Q: The target is the thiamine biosynthesis protein ThiS from Thermodesulfobacteriota: MVIVNFRLSEIGRVVISLNDPEKWETLVQRCAARSAIELGTILAVRRGRLLQGDDLVADGDEIEVFPALSGG

The starting binder is a nanobody, numbered sequentially along its chain: EVQLVESGGGTVQPGGSLRLSCEVSGTIFINQNNGWDRQAPGKQRELVATIYSNGRTIYADSVKGRFAISRDKDKNTVYLEMNNLKPEDTAVYYCDVFAYDVQRGHWTLSWGQGTQVTVSS

Here is the predicted structure of the unmutated complex.
Amino acid sequence: MVIVNFRLSEIGRVVISLNDPEKWETLVQRCAARSAIELGTILAVRRGRLLQGDDLVADGDEIEVFPALSGG
Amino acid sequence: EVQLVESGGGTVQPGGSLRLSCEVSGTIFINQNNGWDRQAPGKQRELVATIYSNGRTIYADSVKGRFAISRDKDKNTVYLEMNNLKPEDTAVYYCDVFAYDVQRGHWTLSWGQGTQVTVSS
Repeated sequence: MVIVNFRLSEIGRVVISLNDPEKWETLVQRCAARSAIELGTILAVRRGRLLQGDDLVADGDEIEVFPALSGG
Repeated sequence: EVQLVESGGGTVQPGGSLRLSCEVSGTIFINQNNGWDRQAPGKQRELVATIYSNGRTIYADSVKGRFAISRDKDKNTVYLEMNNLKPEDTAVYYCDVFAYDVQRGHWTLSWGQGTQVTVSS
């Protein structure tokens, strides 16, 4: 499973059961669509490194998501 | 442990109809939101329809007016009625659940293995 922590957001922690690896941008869009919460611009961090939209997310990943406040 | 099982897929001619079913089992959630997405060969996964816990529905533009999502809470089953099917609707259709687990204090997102829909002329 994948853990996504939406920091400074009312969504909070989401636990995701992936069958196969999936692009981060697709996964985050599915979370937003199903929650009905608009995320705005975000930054995602995995193991201390920025996560790009086309990076694959797989079972065992833990991702920290922050709002990109200064970038609007 | 959450399980989602899709059924109802098959092959139909253009203009035909299918009704997909998705049975959700293994645990009980609150504030359950359900949805369908699809993936055609060589294409990105596409959101098709969402039904929220309050009954509100949202559809992708490509399926508005042709598809209808519904839910039977007694059977914990989600449906996708697909009408006026087109070859472009050919894909594997996945159902999902986004629901709050009160005991653990987090949301859960899970989906099934998918069911094939083929629209051939």

How does it sit?

A: Its CDR3 runs alongside a target strand, with binder W107 and L109 making backbone hydrogen bonds to target R13, V15 and S17. Binder F98 lies between that strand and a helix, against target V14, R34 and S35. On the helix, target R34 forms a salt bridge with binder D96 and hydrogen bonds with binder N33, W36 and T50, while target R30 pairs with binder D37. All structures and binding effects here are computed rather than measured, and may be mistaken.

Q: Can I order G35W, H106W and W107V together without losing binding?

A: No, predicted binding falls sharply, and the variant has no reliable placement. In the parent sequence, the best design so far, G35 grazes target R34, H106 rests on target R13 and V15, and W107 covers target V14. Added bulk or lost packing could be responsible, but the substitutions cannot be separated.

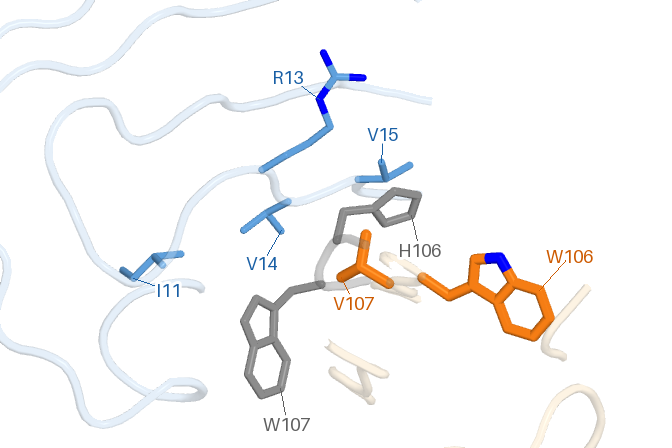
W107V and H106W, overlaid on the earlier pose near target R13, V14 and V15, with old side chains gray, new ones orange and target residues blue. In every panel, a dashed line is a polar contact in that particular model; a bond that most other predictions lack is treated as absent in the text.

Q: After N34D, N54D, W107Y and T108I, does binding go down?

A: No, it is predicted to go up, and this becomes the parent sequence. Y107 keeps the backbone bonds and the packing on target V14, and also reaches target I11. I108 only brushes the strand, and neither new aspartate has a lasting contact. Tyrosine may fit this hydrophobic patch better, though the gain belongs to the whole set.

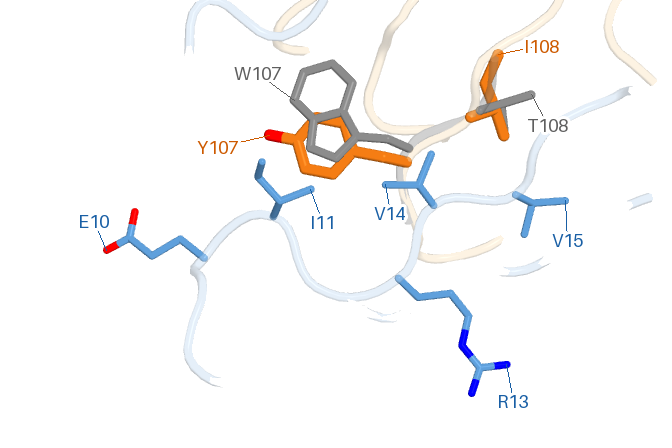
W107Y and T108I beside target I11, R13, V14 and V15.

Q: Were the binder to carry L109G, how would it fare?

A: Worse than the parent sequence, by prediction. Glycine keeps the backbone bonds to target V15 and S17 but gives up leucine's packing on target I16 and C31, probably leaving a hollow between strand and helix. Binder S110 also loses its hydrogen bond to target S17.

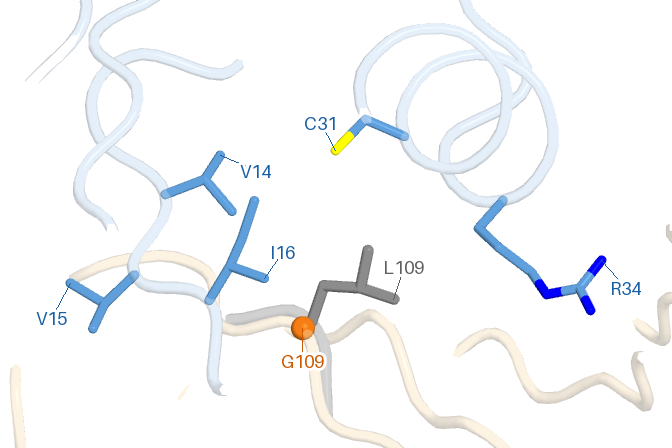
L109G beside target V15, I16 and C31.

Q: Does L109I improve binding, or is it a liability?

A: It is a predicted liability. Isoleucine still packs on target I16 and C31 and adds target R34, but binder S110 again loses its bond to target S17. Branching close to the backbone may suit this site poorly, so hydrophobicity alone seems insufficient.

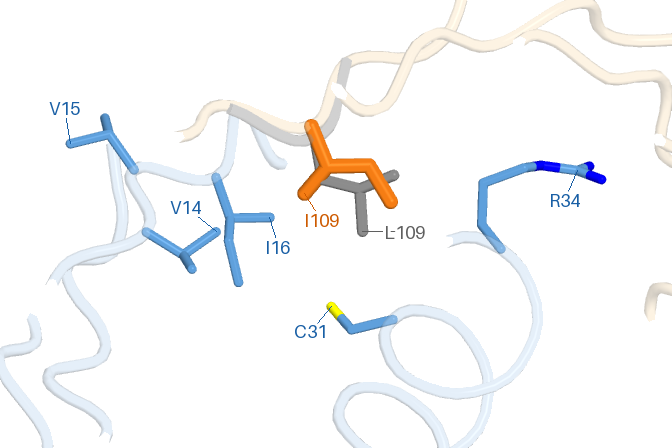
L109I among target I16, C31 and R34.

Q: Is binding preserved, improved or reduced following T50V, Y52F and D96N?

A: Reduced, in the prediction. V50 cannot hydrogen-bond to target R34, F52 lacks the hydroxyl that bonds to the backbone of target A33, and N96 trades a salt bridge with R34 for a hydrogen bond. Binder D37 picks up a bridge to R34, but binder W36 loses its bond there. Together, the changes probably weaken the polar grip on the helix.

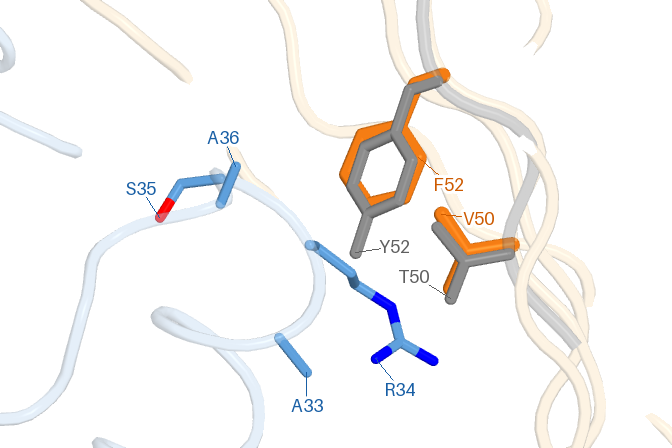
Y52F and T50V near target A33, R34 and A36.

Q: Can I order T50E without worrying about binding?

A: No, binding is expected to drop. Glutamate replaces threonine's hydrogen bond to target R34 with a salt bridge and packs on target A33. Binder D37 also bridges to R34, while the backbone bond from binder W36 disappears. The longer, charged side chain may pull the arginine out of a better arrangement.

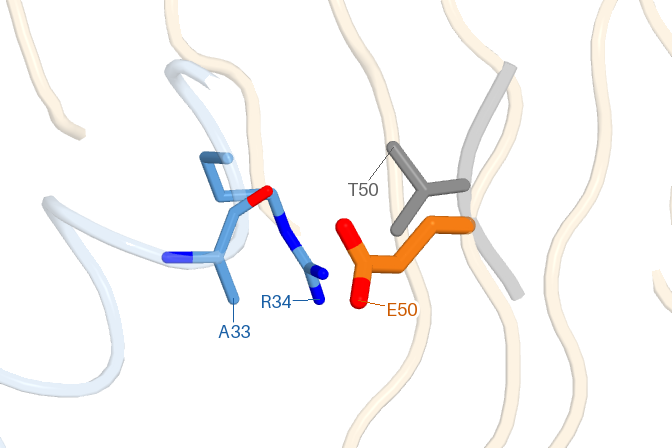
T50E beside target A33 and R34.

Q: With F98R, Y107F and I108Y, does binding go down?

A: Yes, steeply in the prediction, with no dependable bound structure. R98 replaces a ring that packs on target V14, R34 and S35, and would put positive charge beside that arginine. This is a plausible cause, but the other substitutions may contribute.

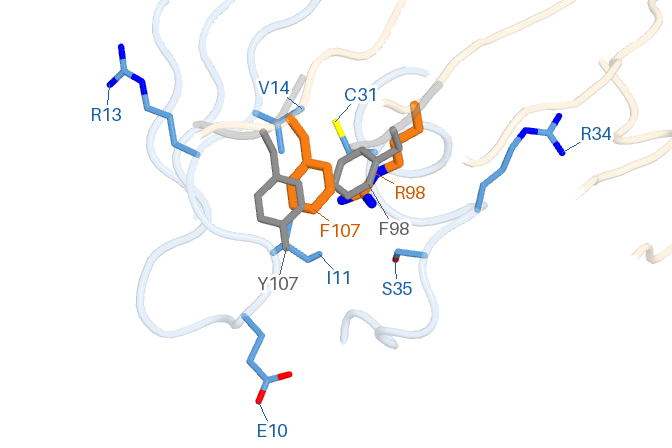
Y107F and F98R near target I11, V14, R34 and S35.

Q: How would a variant carrying Y52L, F98G and H106N fare?

A: Far worse, by prediction, and its position on the target is uncertain. It removes rings that rest on target A36, on V14 and R34, and on R13 and V15, respectively. Losing so much packing at once may be the problem.

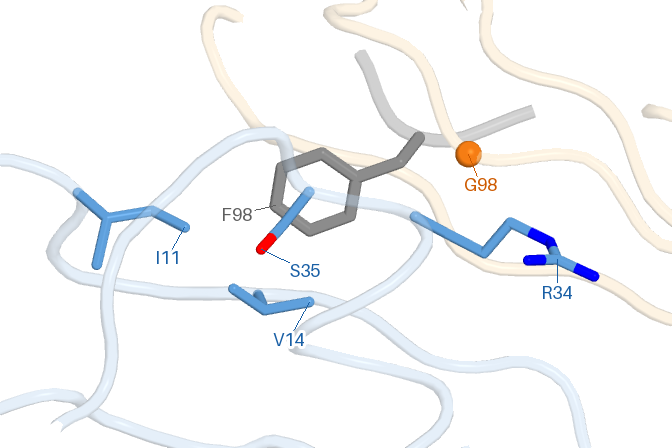
F98G near target I11, V14, R34 and S35.

Q: Do T50D, Y107I and L109M help, or are they a liability?

A: Together they are a predicted liability. D50 forms a salt bridge with target R34, I107 keeps tyrosine's contacts, and M109 adds packing on target R30. Binder S110 loses its bond to target S17, but otherwise the contacts do little to explain the drop.

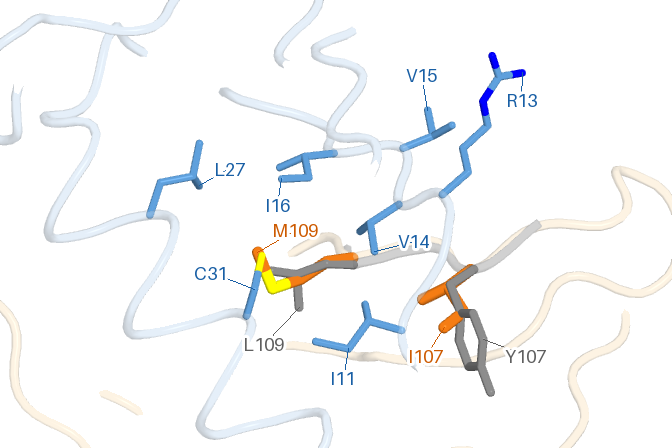
L109M and Y107I near target I11, V14, I16 and C31.

Q: Is binding preserved, improved or reduced following T50F, Y52F, R56E and Y107V?

A: Greatly reduced, according to the prediction, and no convincing complex emerges. F50 and F52 lack the hydroxyls that bond to target R34 and A33, V107 offers less surface to target I11 and V14, and E56 reverses a charge near target A36. Which matters most is unresolved.

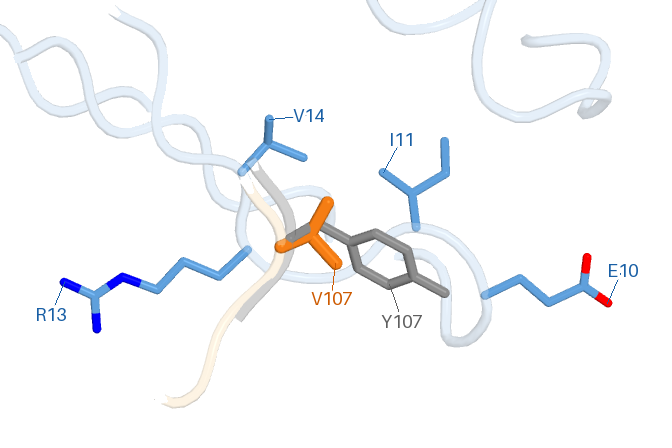
Y107V near target I11, R13 and V14.

Q: Can I order G35D, Y52D, Y107N and L109Y without losing binding?

A: Yes, predicted binding holds about steady, though the parent sequence stays. D35 forms a salt bridge with target R34, N107 bonds to the backbone of target I11, and Y109 extends its packing to target R30 and R34. Meanwhile D52 loses hold of the target, and binder W36 and T50 lose their bonds to R34. Gains and losses may cancel.

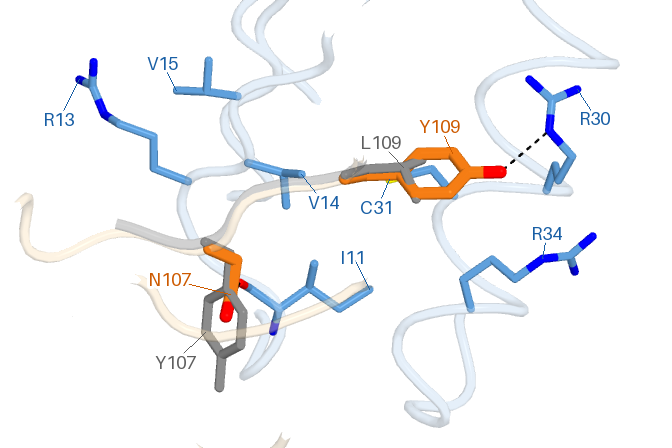
L109Y and Y107N near target I11, V14, R30, C31 and R34.

Q: After H106R, does binding go down?

A: Yes, it is predicted to fall. Histidine packs on target R13 and V15, whereas arginine keeps only V15. Repulsion between the two arginines is a reasonable explanation.

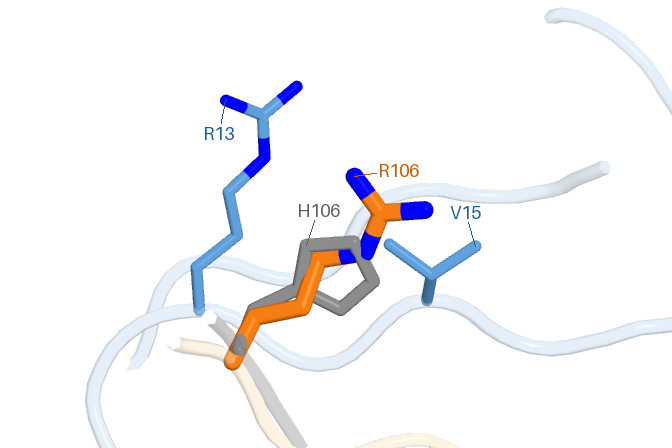
H106R beside target R13 and V15.

Q: Were the binder to carry I58K, how would it compare?

A: It is expected to be on par with the parent sequence, which is kept. Neither residue at this CDR2 position makes a lasting contact with the target, which probably explains the tolerance.

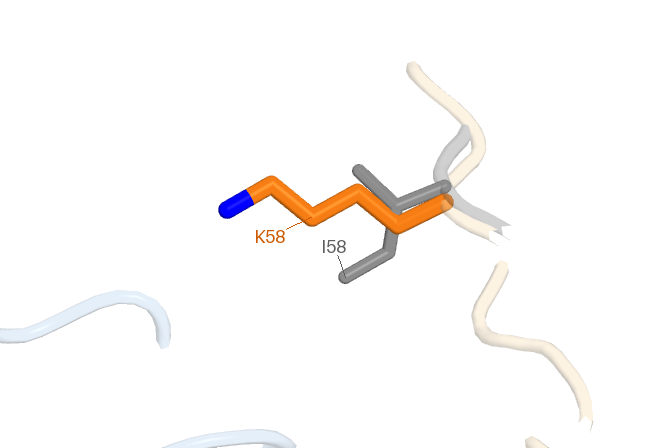
I58K, with no target residue near enough to draw.

Q: Are Y52M, Y107I and L109R an improvement or a liability?

A: A severe predicted liability, with no trustworthy binding geometry. R109 would bring charge into the hydrophobic site at target I16 and C31, close to target R30 and R34. That looks unfavorable, although the rings at binder positions 52 and 107 are lost too.

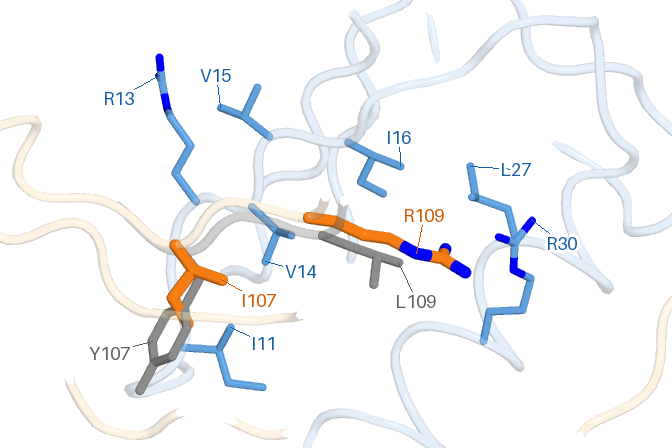
L109R and Y107I, overlaid on the earlier pose near target I11, V14, I16 and R30.

Q: Is binding preserved, improved or reduced following L109T?

A: Reduced, as modelled. Threonine keeps the backbone bonds and touches target I16 but no longer reaches target C31, and binder S110 loses its bond to target S17. A short, polar, branched side chain seems to fill the site poorly.

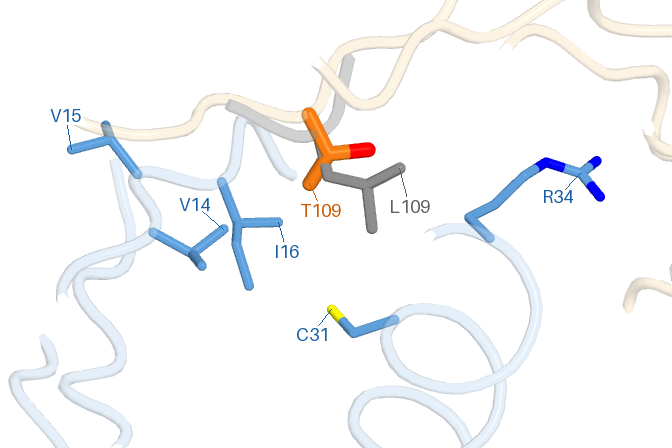
L109T beside target V15, I16 and C31.

Q: Can I order N33T, Y52D and H106Q without risking binding?

A: No, a large drop is predicted. T33 keeps the bond to the backbone of target R34, and Q106 adds one to target R13. However, D52 loses tyrosine's contacts with target A33 and A36, and binder W36 and T50 let go of R34. The earlier Y52D variant shares those losses yet holds level, perhaps through compensating contacts that are missing here.

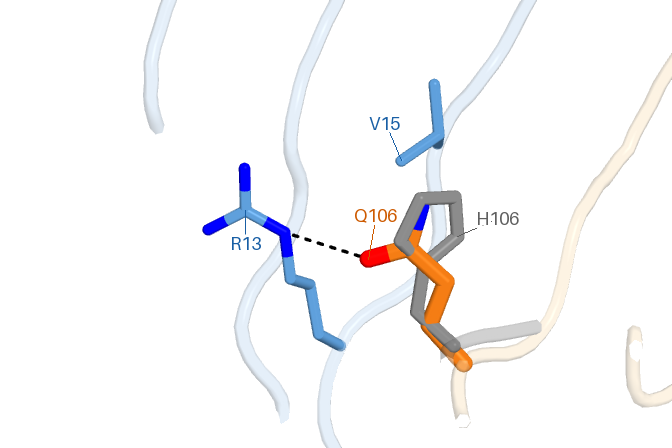
H106Q beside target R13 and V15.

Q: After L109F, does binding go down?

A: No, predicted binding rises, and this becomes the parent sequence. Phenylalanine keeps leucine's backbone bonds and its packing on target I16 and C31, and adds target R30 and R34. Binder F98 gains contact with target I11 and C31, and binder L47 with R30. The flat ring probably fills the space between strand and helix more fully, and it spares the bond from binder S110 to target S17.

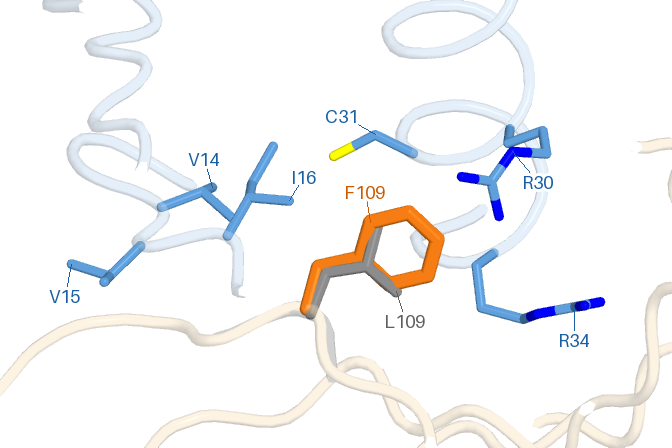
L109F among target I16, R30, C31 and R34.

Q: Were the binder to carry I30S, T57I and Y107H, how would it fare?

A: Better, by prediction, so all three substitutions are carried forward. H107 retains tyrosine's packing and backbone bonds and adds a hydrogen bond to the backbone of target I11. Binder Q44 also gains packing on target K23. Binder positions 30 and 57 have no lasting contact before or after, which makes histidine a plausible contributor, but it is not tested alone.

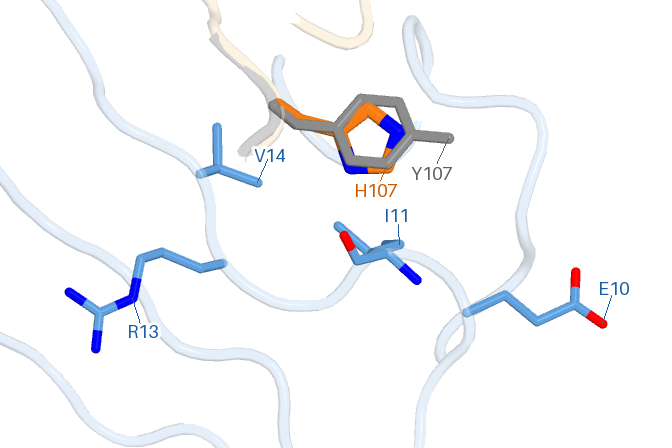
Y107H beside target I11, R13 and V14.

Q: Do Y52F, D96N, F98Y and S110A improve binding, or are they a liability?

A: They are a large predicted liability. F52 loses the bond to target A33, N96 the salt bridge with target R34, Y98 the packing on target I11, and A110 the bond to target S17. Binder W36 also releases R34. Each substitution looks conservative, but their costs probably add up.

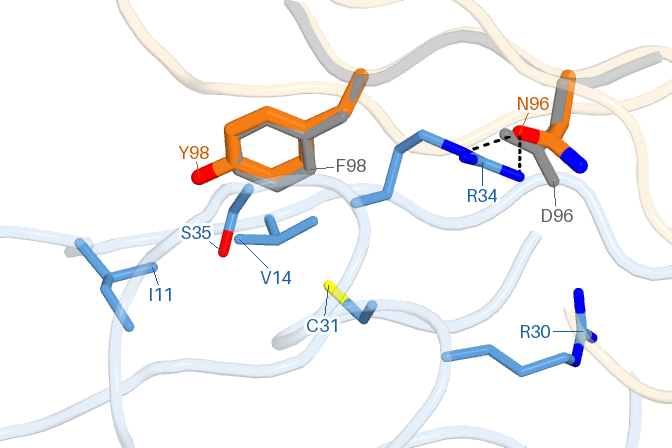
F98Y and D96N near target I11, V14, C31 and R34.

Q: Which design is best overall?

A: The one carrying I30S, N34D, N54D, T57I, W107H, T108I and L109F. It is predicted to bind far better than the start, with a confidently modelled interface: EVQLVESGGGTVQPGGSLRLSCEVSGTIFSNQNDGWDRQAPGKQRELVATIYSDGRIIYADSVKGRFAISRDKDKNTVYLEMNNLKPEDTAVYYCDVFAYDVQRGHHIFSWGQGTQVTVSS

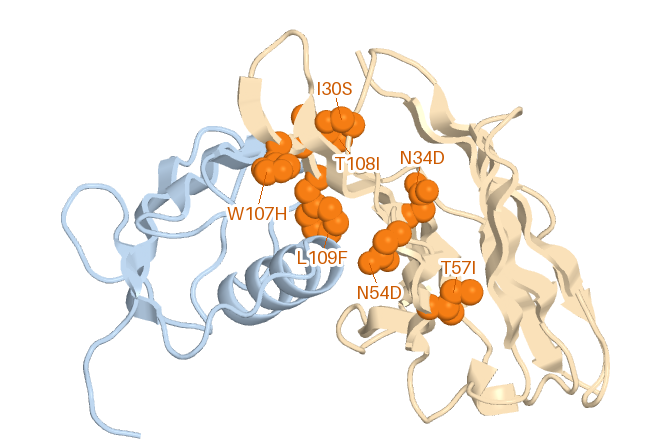
The final complex, with the target pale blue, the binder pale orange and side chains that differ from the start as orange spheres.

Q: What does this target want from a binder?

A: The predictions favor a CDR3 that pairs with target R13, V15 and S17 through the backbone at binder positions 107 and 109. Phenylalanine at 109, filling the space by target I16, R30, C31 and R34, has the clearest support. The best design also has phenylalanine at 98, histidine at 106 against target R13 and V15, and histidine at 107 to both pack on and bond to target I11.

On the helix, the predictions favor keeping binder D96, T50, N33 and W36 around target R34, Y52 against target A33 and A36, and D37 opposite target R30, though much of that evidence comes from combined substitutions or from positions left unchanged.

They disfavor glycine, isoleucine or threonine at 109, arginine at 106 and glutamate at 50, and variants with arginine at 98 or 109 also fare badly. Extra salt bridges to target R34 recur in weaker variants, so preserving its existing hydrogen bonds looks more useful than adding negative charge around it.